The residue to notice first on this target is a phenylalanine in a surface loop. It offers an aromatic ring amid lysines and an arginine, so a binder here must satisfy both greasy surface and positive charge. The target is an AAA-ATPase-like domain-containing protein from Weeksellaceae, and the sequence shown may be one domain of it. The binder is an antibody Fv. No experiment stands behind what follows: structures and binding effects alike are computed, not measured.

Target sequence: MKNFKLIDFLETKPETSAYYYTDKGFLKYDKFTRSFYDENNSSPKVKYWFDEIKTFEDSSKVLIKYLCKKHHPHTTVIVTSTNSELLEGTKSTGKVLEFLKD

Starting design, heavy chain then light chain: VH: EVQLVQSGAEVKKPGSSVKVSCKASGYSITDFQMHWVRQAPGQSLEWIGYIVPVYGETDYNQKFKNRATLTVDNPTNTAYMELSSLRSEDTAFYYCVNHKPGTFYWGQGTLVTVSS VL: DIQLTQSPSTLSASVGDRVTITCRASESLDDEGKNALTWFQQKPGKAPKLLMYANNKLQSGVPSRFSGSGSGTEFTLTISSLQPDDFATYYCQQFLSPPSSFGQGTKVEVK

A model of the two together, with the target as the first chain:
């Protein structure tokens, strides 16, 4: 079961145009018109909408998709509590085994 | 019978204010955003701002943010645009536009002339 | 803010010509594979009339000689065979983010 956070629409709007559960049903939000629409393209007055609480896996997939779309064959993202870095490998040795001990 | 009808032409002195009305018939403005756009004679279109009638929320082009006021009266299905501190360069046709995805209804335009 | 620039500003053409008008955006208008660009036609003394929405979707009642193409930051409106009714000024408009903005217009006039 996915977890949802109840959000006051006048205080916080969805950031993307998508379908959301609302106090008026499951409605499509359009971010440009800043309104929800039902199947008849009418705009009922929404007070609350539900946003999915993102897991670590969900948030990670956004970054993975970004890396895949940008054609970065040797890119890595490092995320800390205060920043993120996009790194592109410019050189690789492959496996270096000469220093290993049996 | 779907139409969006604006108030008549106005002649104003510099420094005064104008309030243009925009009334919908055949549909409810609460299903739409109401945009306001102007066009000086011989010039391109310029966006002023919008209001979302069902919520009363507005957003303005920064150029007009201190002079333009957008309001609605949902029971009468009417929107209003007020522009204050008028200057000669505010002489233009003013249009209201109801918009939702896939739909645009334009008013007929209101000429506002600002002259001394 | 997203700026839209149209070219050319004025275009002289004859009936039957293929006409192409471009609109360039200062930022990508891509919204999850949809492009938030609209085209309007305006004749003197009249309110603008919707031609195309979502870049390439033709409004009901608009002749099929009108088509839209492009994506991201560059879009075109094409009239495949210009008719006498098509001499007008054309505007692009973006709806991706507030404030909404218009191109400066392209006037199509008789040669």
């Amino acid at each position: 079961m996915k977890n949802f956070k109840l959000i006051d629409f006048l205080e916080t709007k969805p950031e993307t145009s998508a379908y959301y559960y609302t106090d008026k049903g499951f409605l499509k939000y359009d971010k440009f018109t800043r309104s929800f629409y039902d199947e008849n393209n009418s705009s009922p007055k929404v007070k609350y909408w539900f946003d999915e609480i993102k897991t670590f896996e969900d948030s990670s997939k956004v970054l993975i998709k970004y890396l895949c779309k940008k054609h970065h064959p040797h890119t890595t993202v490092i995320v800390t509590s205060t920043n993120s870095e996009l790194l592109e490998g410019t050189k690789s040795t492959g496996k270096v085994l000469e220093f290993l001990k049996d | 019978e779907v139409q969006l009808v604006q108030s008549g032409a106005e002649v104003k002195k510099p420094g005064s204010s104008v309030k243009v009305s925009c009334k919908a018939s055949g549909y409810s403005i609460t299903d739409f955003q109401m945009h306001w756009v102007r066009q000086a004679p011989g010039q391109s279109l310029e966006w002023i701002g919008y209001i979302v009638p069902v919520y009363g929320e507005t957003d303005y082009n920064q150029k007009f943010k201190n002079r333009a006021t957008l309001t609605v009266d949902n029971p009468t299905n009417t929107a209003y645009m007020e522009l204050s501190s008028l200057r000669s360069e505010d002489t233009a046709f003013y249009y209201c536009v109801n918009h939702k995805p896939g739909t645009f209804y334009w008013g007929q335009g209101t000429l506002v002339t600002v002259s001394s | 803010d997203i700026q839209l620039t149209q070219s050319p500003s004025t275009l002289s053409a004859s009936v039957g010509d293929r006409v192409t008008i471009t609109c360039r955006a200062s930022e990508s208008l891509d919204d999850e594979g949809k492009n938030a660009l609209t085209w309007f036609q305006q004749k003197p003394g009249k309110a603008p009339k919707l031609l195309m929405y979502a870049n390439n979707k033709l409004q009901s009642g608009v002749p099929s000689r009108f088509s839209g193409s492009g994506s991201g930051t560059e879009f075109t409106l094409t009239i495949s065979s210009l008719q006498p009714d098509d001499f007008a000024t054309y505007y692009c408009q973006q709806f991706l983010s507030p404030p909404s903005s218009f191109g400066q217009g392209t006037k199509v006039e008789v040669k």

That phenylalanine is Phe32. Around it lie Lys13, Lys28, Lys31, Arg34 and Lys45, with Phe9, Leu10 and Tyr37 adding more nonpolar surface. Antibody residues are numbered sequentially along each chain. The reference is the best design so far, beginning with the starting design.

## Trial 1: heavy-chain positions 55 and 103

In the reference, heavy-chain Tyr55 (CDR-H2) packs against target Phe9, Leu10 and Lys45, and its side chain hydrogen-bonds to the backbone of Val46. Heavy-chain Thr103 (CDR-H3) only grazes Asn41. Is the effect of the paired substitutions Tyr55Asp and Thr103Ile on predicted affinity positive, negative or null?

Result: Negative, by a plain margin in the prediction. The reference stays. The mutant's pose is too uncertain to read new contacts from it. Giving up the tyrosine ring probably costs packing on Phe9 and Leu10, though the two changes are not separated.

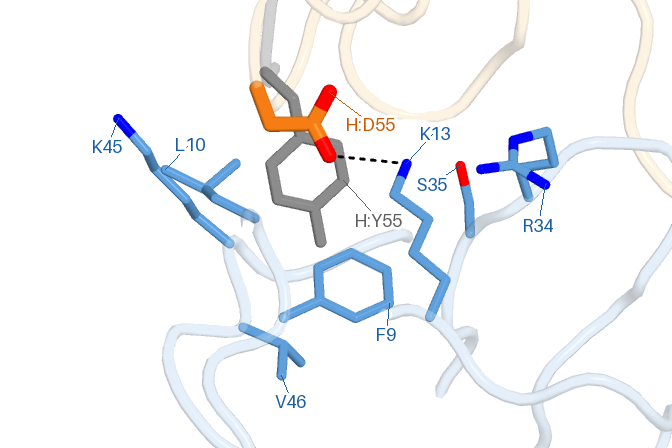
Close-up of heavy-chain Tyr55Asp near target Phe9, Leu10, Lys13 and Val46, with the old side chain gray, the new one orange and the target's residues blue. Each close-up shows one of several predicted models, with close polar atoms joined by dashes; the text counts only contacts that most of the models share.

## Trial 2: heavy-chain positions 101 and 103

Heavy-chain Pro101 (CDR-H3) packs on target Asp30 and Tyr37, and its own backbone hydrogen-bonds with Asn41. Thr103 again makes only slight contact with Asn41. Do Pro101Val and Thr103Gly together affect how the antibody binds the target?

Result: They seem to; modelled binding weakens plainly, and the reference is unchanged. No reliable placement shows what replaces the old contacts. Valine lacks proline's rigid ring, which may help hold this loop in shape.

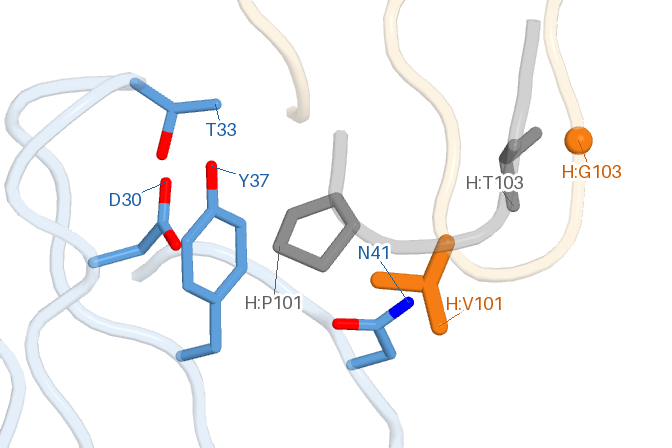
Close-up of heavy-chain Pro101Val and Thr103Gly, laid onto the earlier design's pose, with target Asp30, Thr33, Tyr37 and Asn41.

## Trial 3: heavy-chain position 55, light-chain position 32

Tyr55 still covers Phe9, Leu10 and Lys45 and bonds to the Val46 backbone. Light-chain Glu32 (CDR-L1) lies at the edge, brushing Thr16 and Ser17. Gain, loss or no change from heavy-chain Tyr55Asn with light-chain Glu32Gly?

Result: Loss, a plain one by prediction, so the reference stands. The new contacts cannot be assigned with confidence. Asparagine is small and polar, and likely covers Phe9 and Leu10 less well than tyrosine.

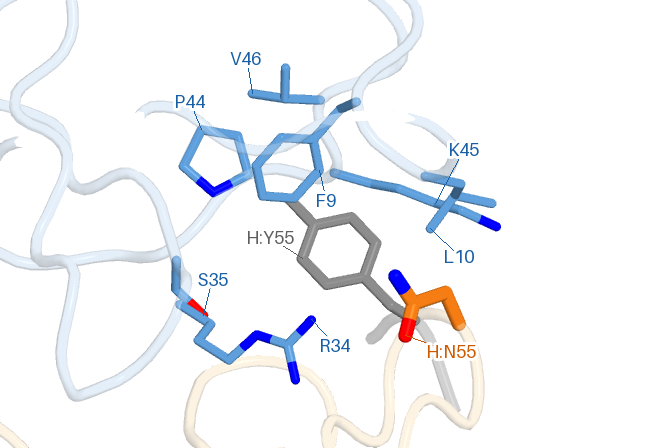
Close-up of heavy-chain Tyr55Asn, laid onto the earlier design's pose, with target Phe9, Leu10, Lys45 and Val46.

## Trial 4: heavy-chain position 55, light-chain positions 95 and 96

Here heavy-chain Tyr55Leu, at the Phe9, Leu10, Lys45 and Val46 contact, joins two CDR-L3 substitutions. Light-chain Phe95Tyr alters a ring that packs on target Phe32; light-chain Leu96Arg alters a residue that lightly touches Lys31 and Phe32. Which better describes the triple mutant: a stronger binder than the reference, or a weaker one?

Result: A weaker one, and by a large predicted margin. The reference is kept. The model does not settle where the new side chains go. One plausible cost is arginine's positive charge arriving beside Lys31.

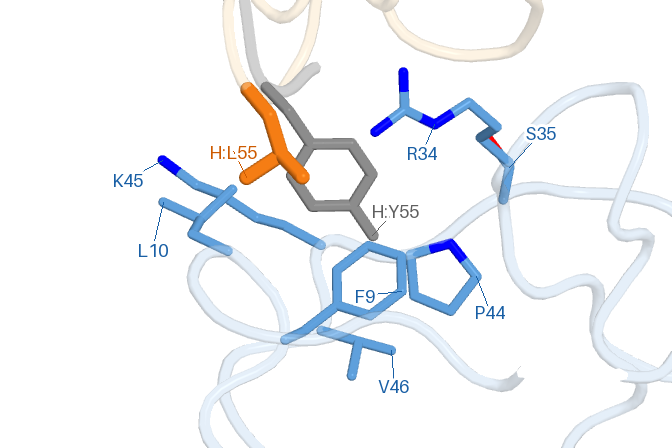
Close-up of heavy-chain Tyr55Leu, laid onto the earlier design's pose, with target Phe9, Leu10, Lys45 and Val46.

## Trial 5: heavy-chain positions 54 and 103

Heavy-chain Val54 (CDR-H2) packs on target Lys45, while Thr103 grazes Asn41. Is the effect of Val54Leu plus Thr103Ile on predicted affinity positive, negative or null?

Result: Positive, a plain predicted improvement, and this mutant becomes the reference. Leu54 packs on Ser43 as well as Lys45, perhaps because leucine is larger; Ile103 still only grazes Asn41. Elsewhere, heavy-chain Glu57 trades its salt bridge with Lys13 for one with Arg34, and heavy-chain Gln33 loses a hydrogen bond to the Thr33 backbone. The gain belongs to the pair.

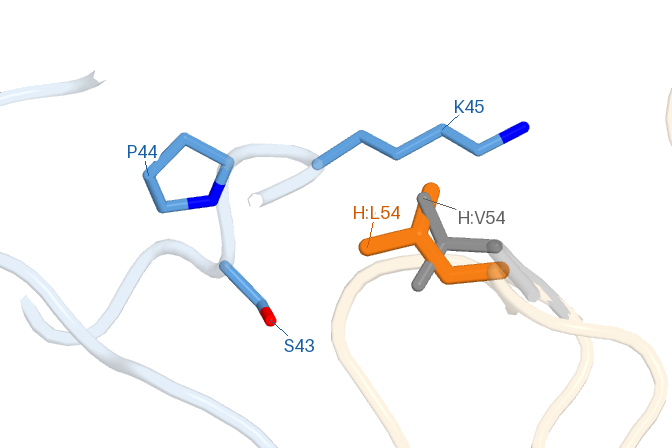
Close-up of heavy-chain Val54Leu with target Ser43, Pro44 and Lys45.

## Trial 6: heavy-chain position 52, light-chain position 32

Heavy-chain Val52 (CDR-H2) has slight contact with target Thr33 and Ser35, and light-chain Glu32 with Thr16. Do heavy-chain Val52Phe and light-chain Glu32Tyr affect how the antibody binds?

Result: They seem to; computed binding weakens greatly, and the reference remains. The resulting interface is not resolved. Phenylalanine is much bulkier than valine and may not fit the space at position 52.

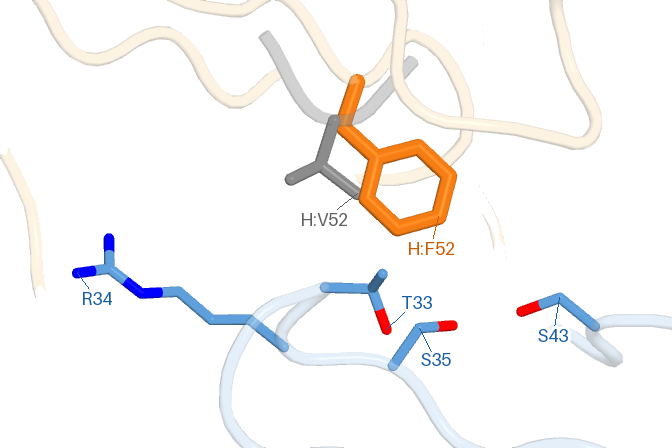
Close-up of heavy-chain Val52Phe with target Thr33, Arg34, Ser35 and Ser43.

## Trial 7: heavy-chain position 101, light-chain position 97

Pro101 keeps its packing on Asp30 and Tyr37 and its backbone bond with Asn41. Light-chain Ser97 (CDR-L3) just reaches Phe32. Gain, loss or no change from heavy-chain Pro101Ala with light-chain Ser97Lys?

Result: Loss, and a large one in the prediction; the reference holds. New contacts remain unclear. Alanine, like valine before it, lacks proline's rigid ring, but the lysine could equally be at fault.

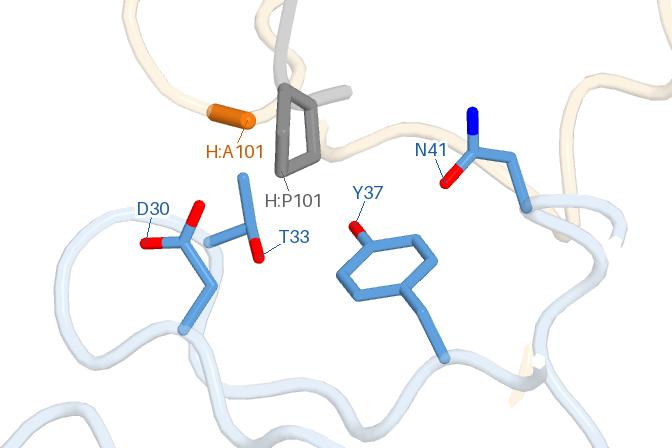
Close-up of heavy-chain Pro101Ala with target Asp30, Thr33, Tyr37 and Asn41.

## Trial 8: heavy-chain positions 33 and 55, light-chain position 97

Heavy-chain Gln33 (CDR-H1) packs on target Thr33 and hydrogen-bonds to the Phe32 backbone. Tyr55 has its familiar contacts with Phe9, Leu10, Lys45 and Val46, and light-chain Ser97 skims Phe32. Which better describes the mutant with heavy-chain Gln33Met, heavy-chain Tyr55Asp and light-chain Ser97Asn: a stronger binder than the reference, or a weaker one?

Result: A stronger binder, by a plain predicted margin, and the new reference. Met33 packs on Thr33 and Arg34. Asp55 packs on Leu10 and forms a salt bridge with Lys13, and Glu57 now pairs with Lys13 too. Asn97 has no steady contact. The added negative charge near Lys13 likely helps, yet Tyr55Asp also appeared in the weaker mutant of Trial 1, so its value seems to depend on its surroundings.

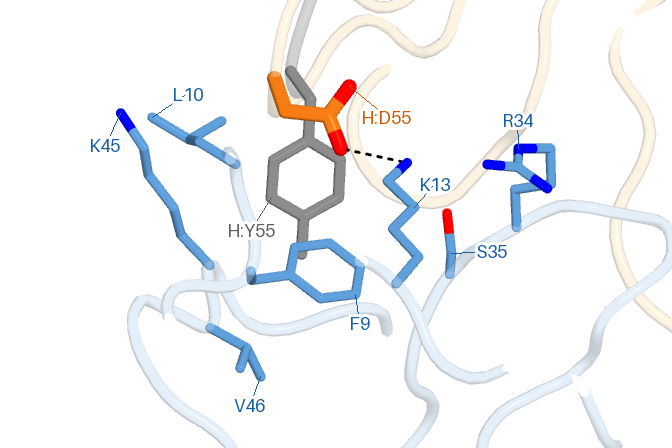
Close-up of heavy-chain Tyr55Asp with target Phe9, Leu10, Lys13 and Val46.

## Trial 9: heavy-chain positions 31 and 55

Heavy-chain Asp31 (CDR-H1) packs on target Ser42, and its side chain hydrogen-bonds to the Ser43 backbone. Asp55 holds Leu10 and Lys13. Is the effect of Asp31Pro with Asp55Trp on predicted affinity positive, negative or null?

Result: Negative, with a large predicted drop. The reference does not move. Replacement contacts cannot be trusted, but tryptophan is neutral and cannot renew the salt bridge with Lys13, a likely part of the loss.

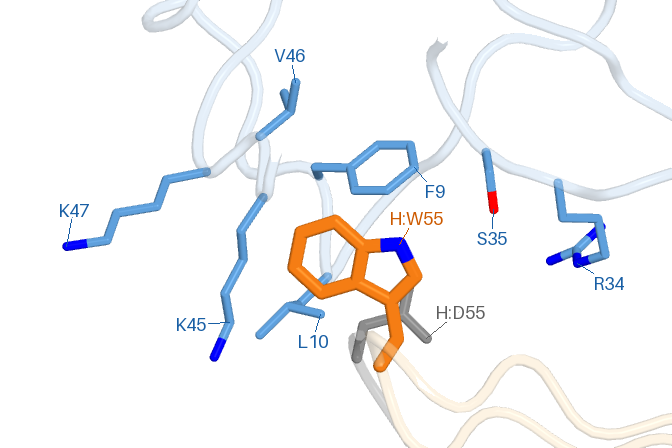
Close-up of heavy-chain Asp55Trp with target Phe9, Leu10, Arg34 and Lys45.

## Trial 10: heavy-chain position 34, light-chain position 36

Heavy-chain Met34 (CDR-H1) has no steady contact with the target. Light-chain Ala36 (CDR-L1) packs on Phe32. Do heavy-chain Met34Ser and light-chain Ala36Pro affect how the antibody binds?

Result: They seem to; predicted binding improves plainly, and the mutant becomes the reference. Ser34 still has no steady contact, and Pro36 still packs on Phe32. The contacts therefore do not explain the gain or show which substitution supplies it.

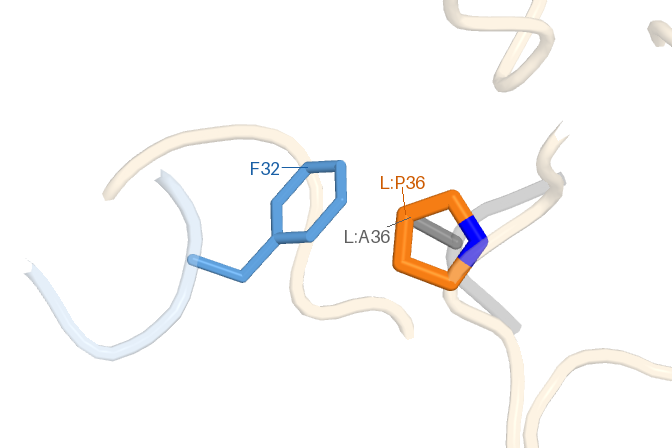
Close-up of light-chain Ala36Pro with target Phe32.

## Trial 11: position 31 of both chains

Heavy-chain Asp31 contacts Ser42 and the Ser43 backbone. Light-chain Asp31 (CDR-L1) packs on target Lys31 and Phe32 and forms a salt bridge with Lys31. Gain, loss or no change from heavy-chain Asp31His with light-chain Asp31Lys?

Result: Loss, large in the model, leaving the reference in place. The mutant's own contacts are undetermined. On the light chain, attraction to Lys31 probably turns into repulsion between like charges.

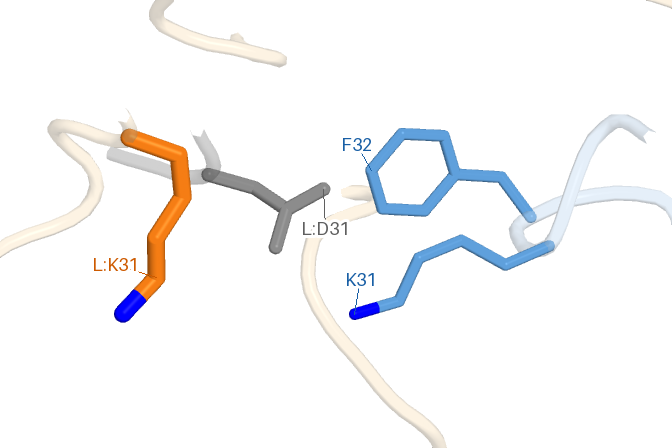
Close-up of light-chain Asp31Lys, laid onto the earlier design's pose, with target Lys31 and Phe32.

## Trial 12: heavy-chain positions 100 and 101

Heavy-chain Lys100 (CDR-H3) packs on target Tyr37 and Asn41, and its side chain hydrogen-bonds to the Asn41 backbone. Neighboring Pro101 touches Asp30, Tyr37 and Asn41. Which better describes the Lys100Thr and Pro101Leu mutant: a stronger binder than the reference, or a weaker one?

Result: A weaker one, by a large predicted margin; the reference is retained. Nothing dependable can be said of the new contacts. Threonine is far shorter than lysine and may not reach the same partners.

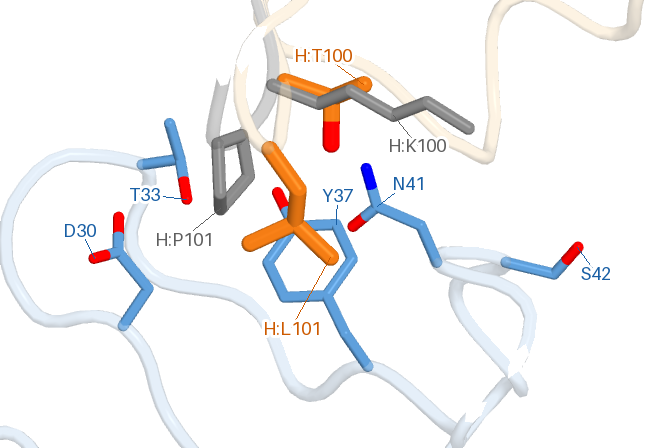
Close-up of heavy-chain Lys100Thr and Pro101Leu, laid onto the earlier design's pose, with target Asp30, Tyr37 and Asn41.

## Trial 13: heavy-chain position 57, light-chain positions 95 and 96

Heavy-chain Glu57 (CDR-H2) packs on and forms salt bridges with both Lys13 and Arg34. In the light chain, Leu96 now packs on Phe32, which Phe95 merely grazes. Is the effect of heavy-chain Glu57Phe with light-chain Phe95Trp and Leu96Phe on predicted affinity positive, negative or null?

Result: Negative, and strongly so by prediction. The reference carries on. The new arrangement is uncertain, but phenylalanine has no charge with which to pair Lys13 and Arg34.

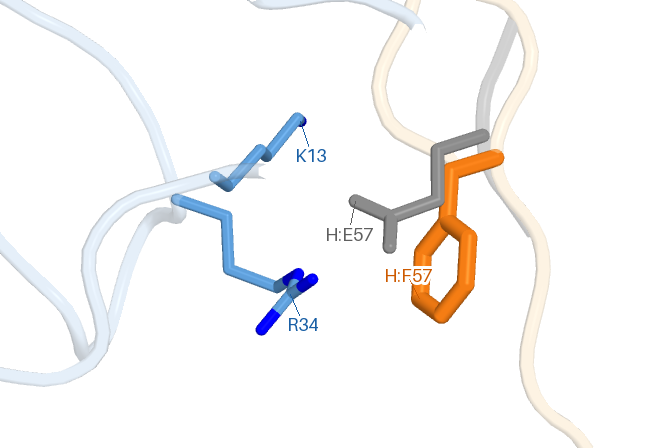
Close-up of heavy-chain Glu57Phe, laid onto the earlier design's pose, with target Lys13 and Arg34.

## Trial 14: heavy-chain positions 33 and 101, light-chain position 31

Heavy-chain Met33 packs on Thr33 and Arg34, Pro101 on Asp30 and Tyr37 with its backbone bond to Asn41, and light-chain Asp31 pairs with Lys31 beside Phe32. Do heavy-chain Met33Phe, heavy-chain Pro101Thr and light-chain Asp31Tyr affect how the antibody binds?

Result: They seem to; modelled binding weakens greatly, and the reference survives. The new side chains have no dependable positions. Tyrosine lacks the negative charge that pairs with Lys31, one likely cost among three changes.

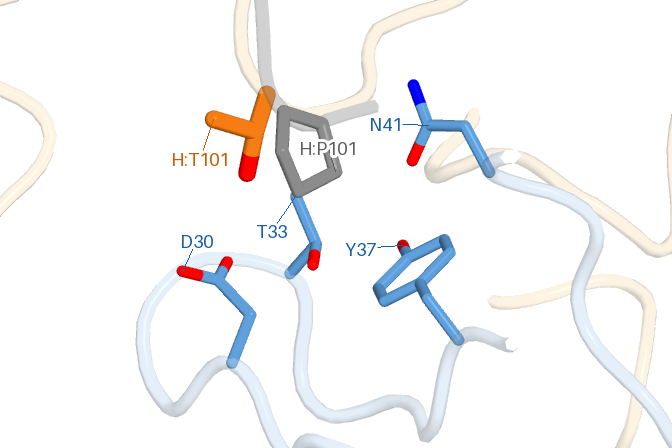
Close-up of heavy-chain Pro101Thr, laid onto the earlier design's pose, with target Asp30, Thr33, Tyr37 and Asn41.

## Trial 15: heavy-chain positions 50 and 54

Heavy-chain Tyr50 (CDR-H2) packs on and hydrogen-bonds to target Arg34. Leu54 packs on Ser43 and Lys45. Gain, loss or no change from Tyr50Pro with Leu54Gln?

Result: Loss, again large in the prediction, and the reference is not replaced. The lost contacts have no clear successors. Proline has neither the aromatic ring nor the hydroxyl that tyrosine can offer Arg34.

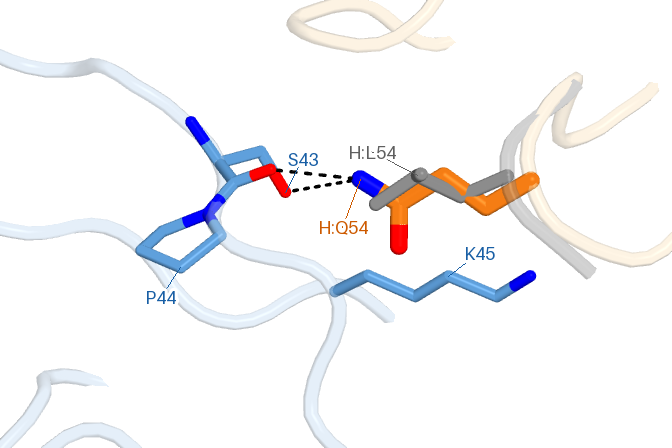
Close-up of heavy-chain Leu54Gln with target Ser43, Pro44 and Lys45.

## Which design is best, and what does this target want?

The best design overall is the mutant from Trial 10, predicted to bind far better than the starting design. Its modelled interface carries moderate confidence.

Final design, heavy chain then light chain: VH: EVQLVQSGAEVKKPGSSVKVSCKASGYSITDFMSHWVRQAPGQSLEWIGYIVPLDGETDYNQKFKNRATLTVDNPTNTAYMELSSLRSEDTAFYYCVNHKPGIFYWGQGTLVTVSS VL: DIQLTQSPSTLSASVGDRVTITCRASESLDDEGKNPLTWFQQKPGKAPKLLMYANNKLQSGVPSRFSGSGSGTEFTLTISSLQPDDFATYYCQQFLNPPSSFGQGTKVEVK

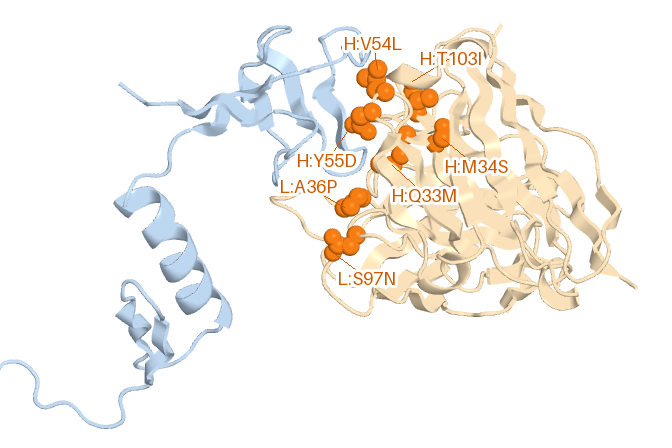
The whole final complex, with the target pale blue, the binder pale orange and the side chains that differ from the start shown as orange spheres.

Which charges do the predictions favor? Negative ones facing the target's basic residues: heavy-chain Glu57 toward Lys13 and Arg34, heavy-chain Asp55 toward Lys13, and light-chain Asp31 toward Lys31. Position 55 depends on context, since tyrosine serves the starting design and aspartate appears in both a weaker and a stronger mutant. Heavy-chain Asp31 has a different role, as a polar partner for Ser42 and Ser43.

Where does packing matter? Heavy-chain Tyr50 suits Arg34, Met33 covers Thr33 and Arg34, and Leu54 lies on Ser43 and Lys45. In CDR-H3, Lys100 reaches Tyr37 and Asn41. Pro101 looks hard to replace: valine, alanine, leucine and threonine all appear in weaker mutants, though never alone. Light-chain Pro36 and Leu96 give Phe32 nonpolar company.

What is best avoided? The predictions speak against new positive charge on the light chain near Lys31 and Phe32, loss of the acidic partners, and bulk at heavy-chain position 52. Each warning comes from combined substitutions, so it is a lead rather than a proven cause. Light-chain Lys34, still close to the like-charged Lys28, is an untested place to look next.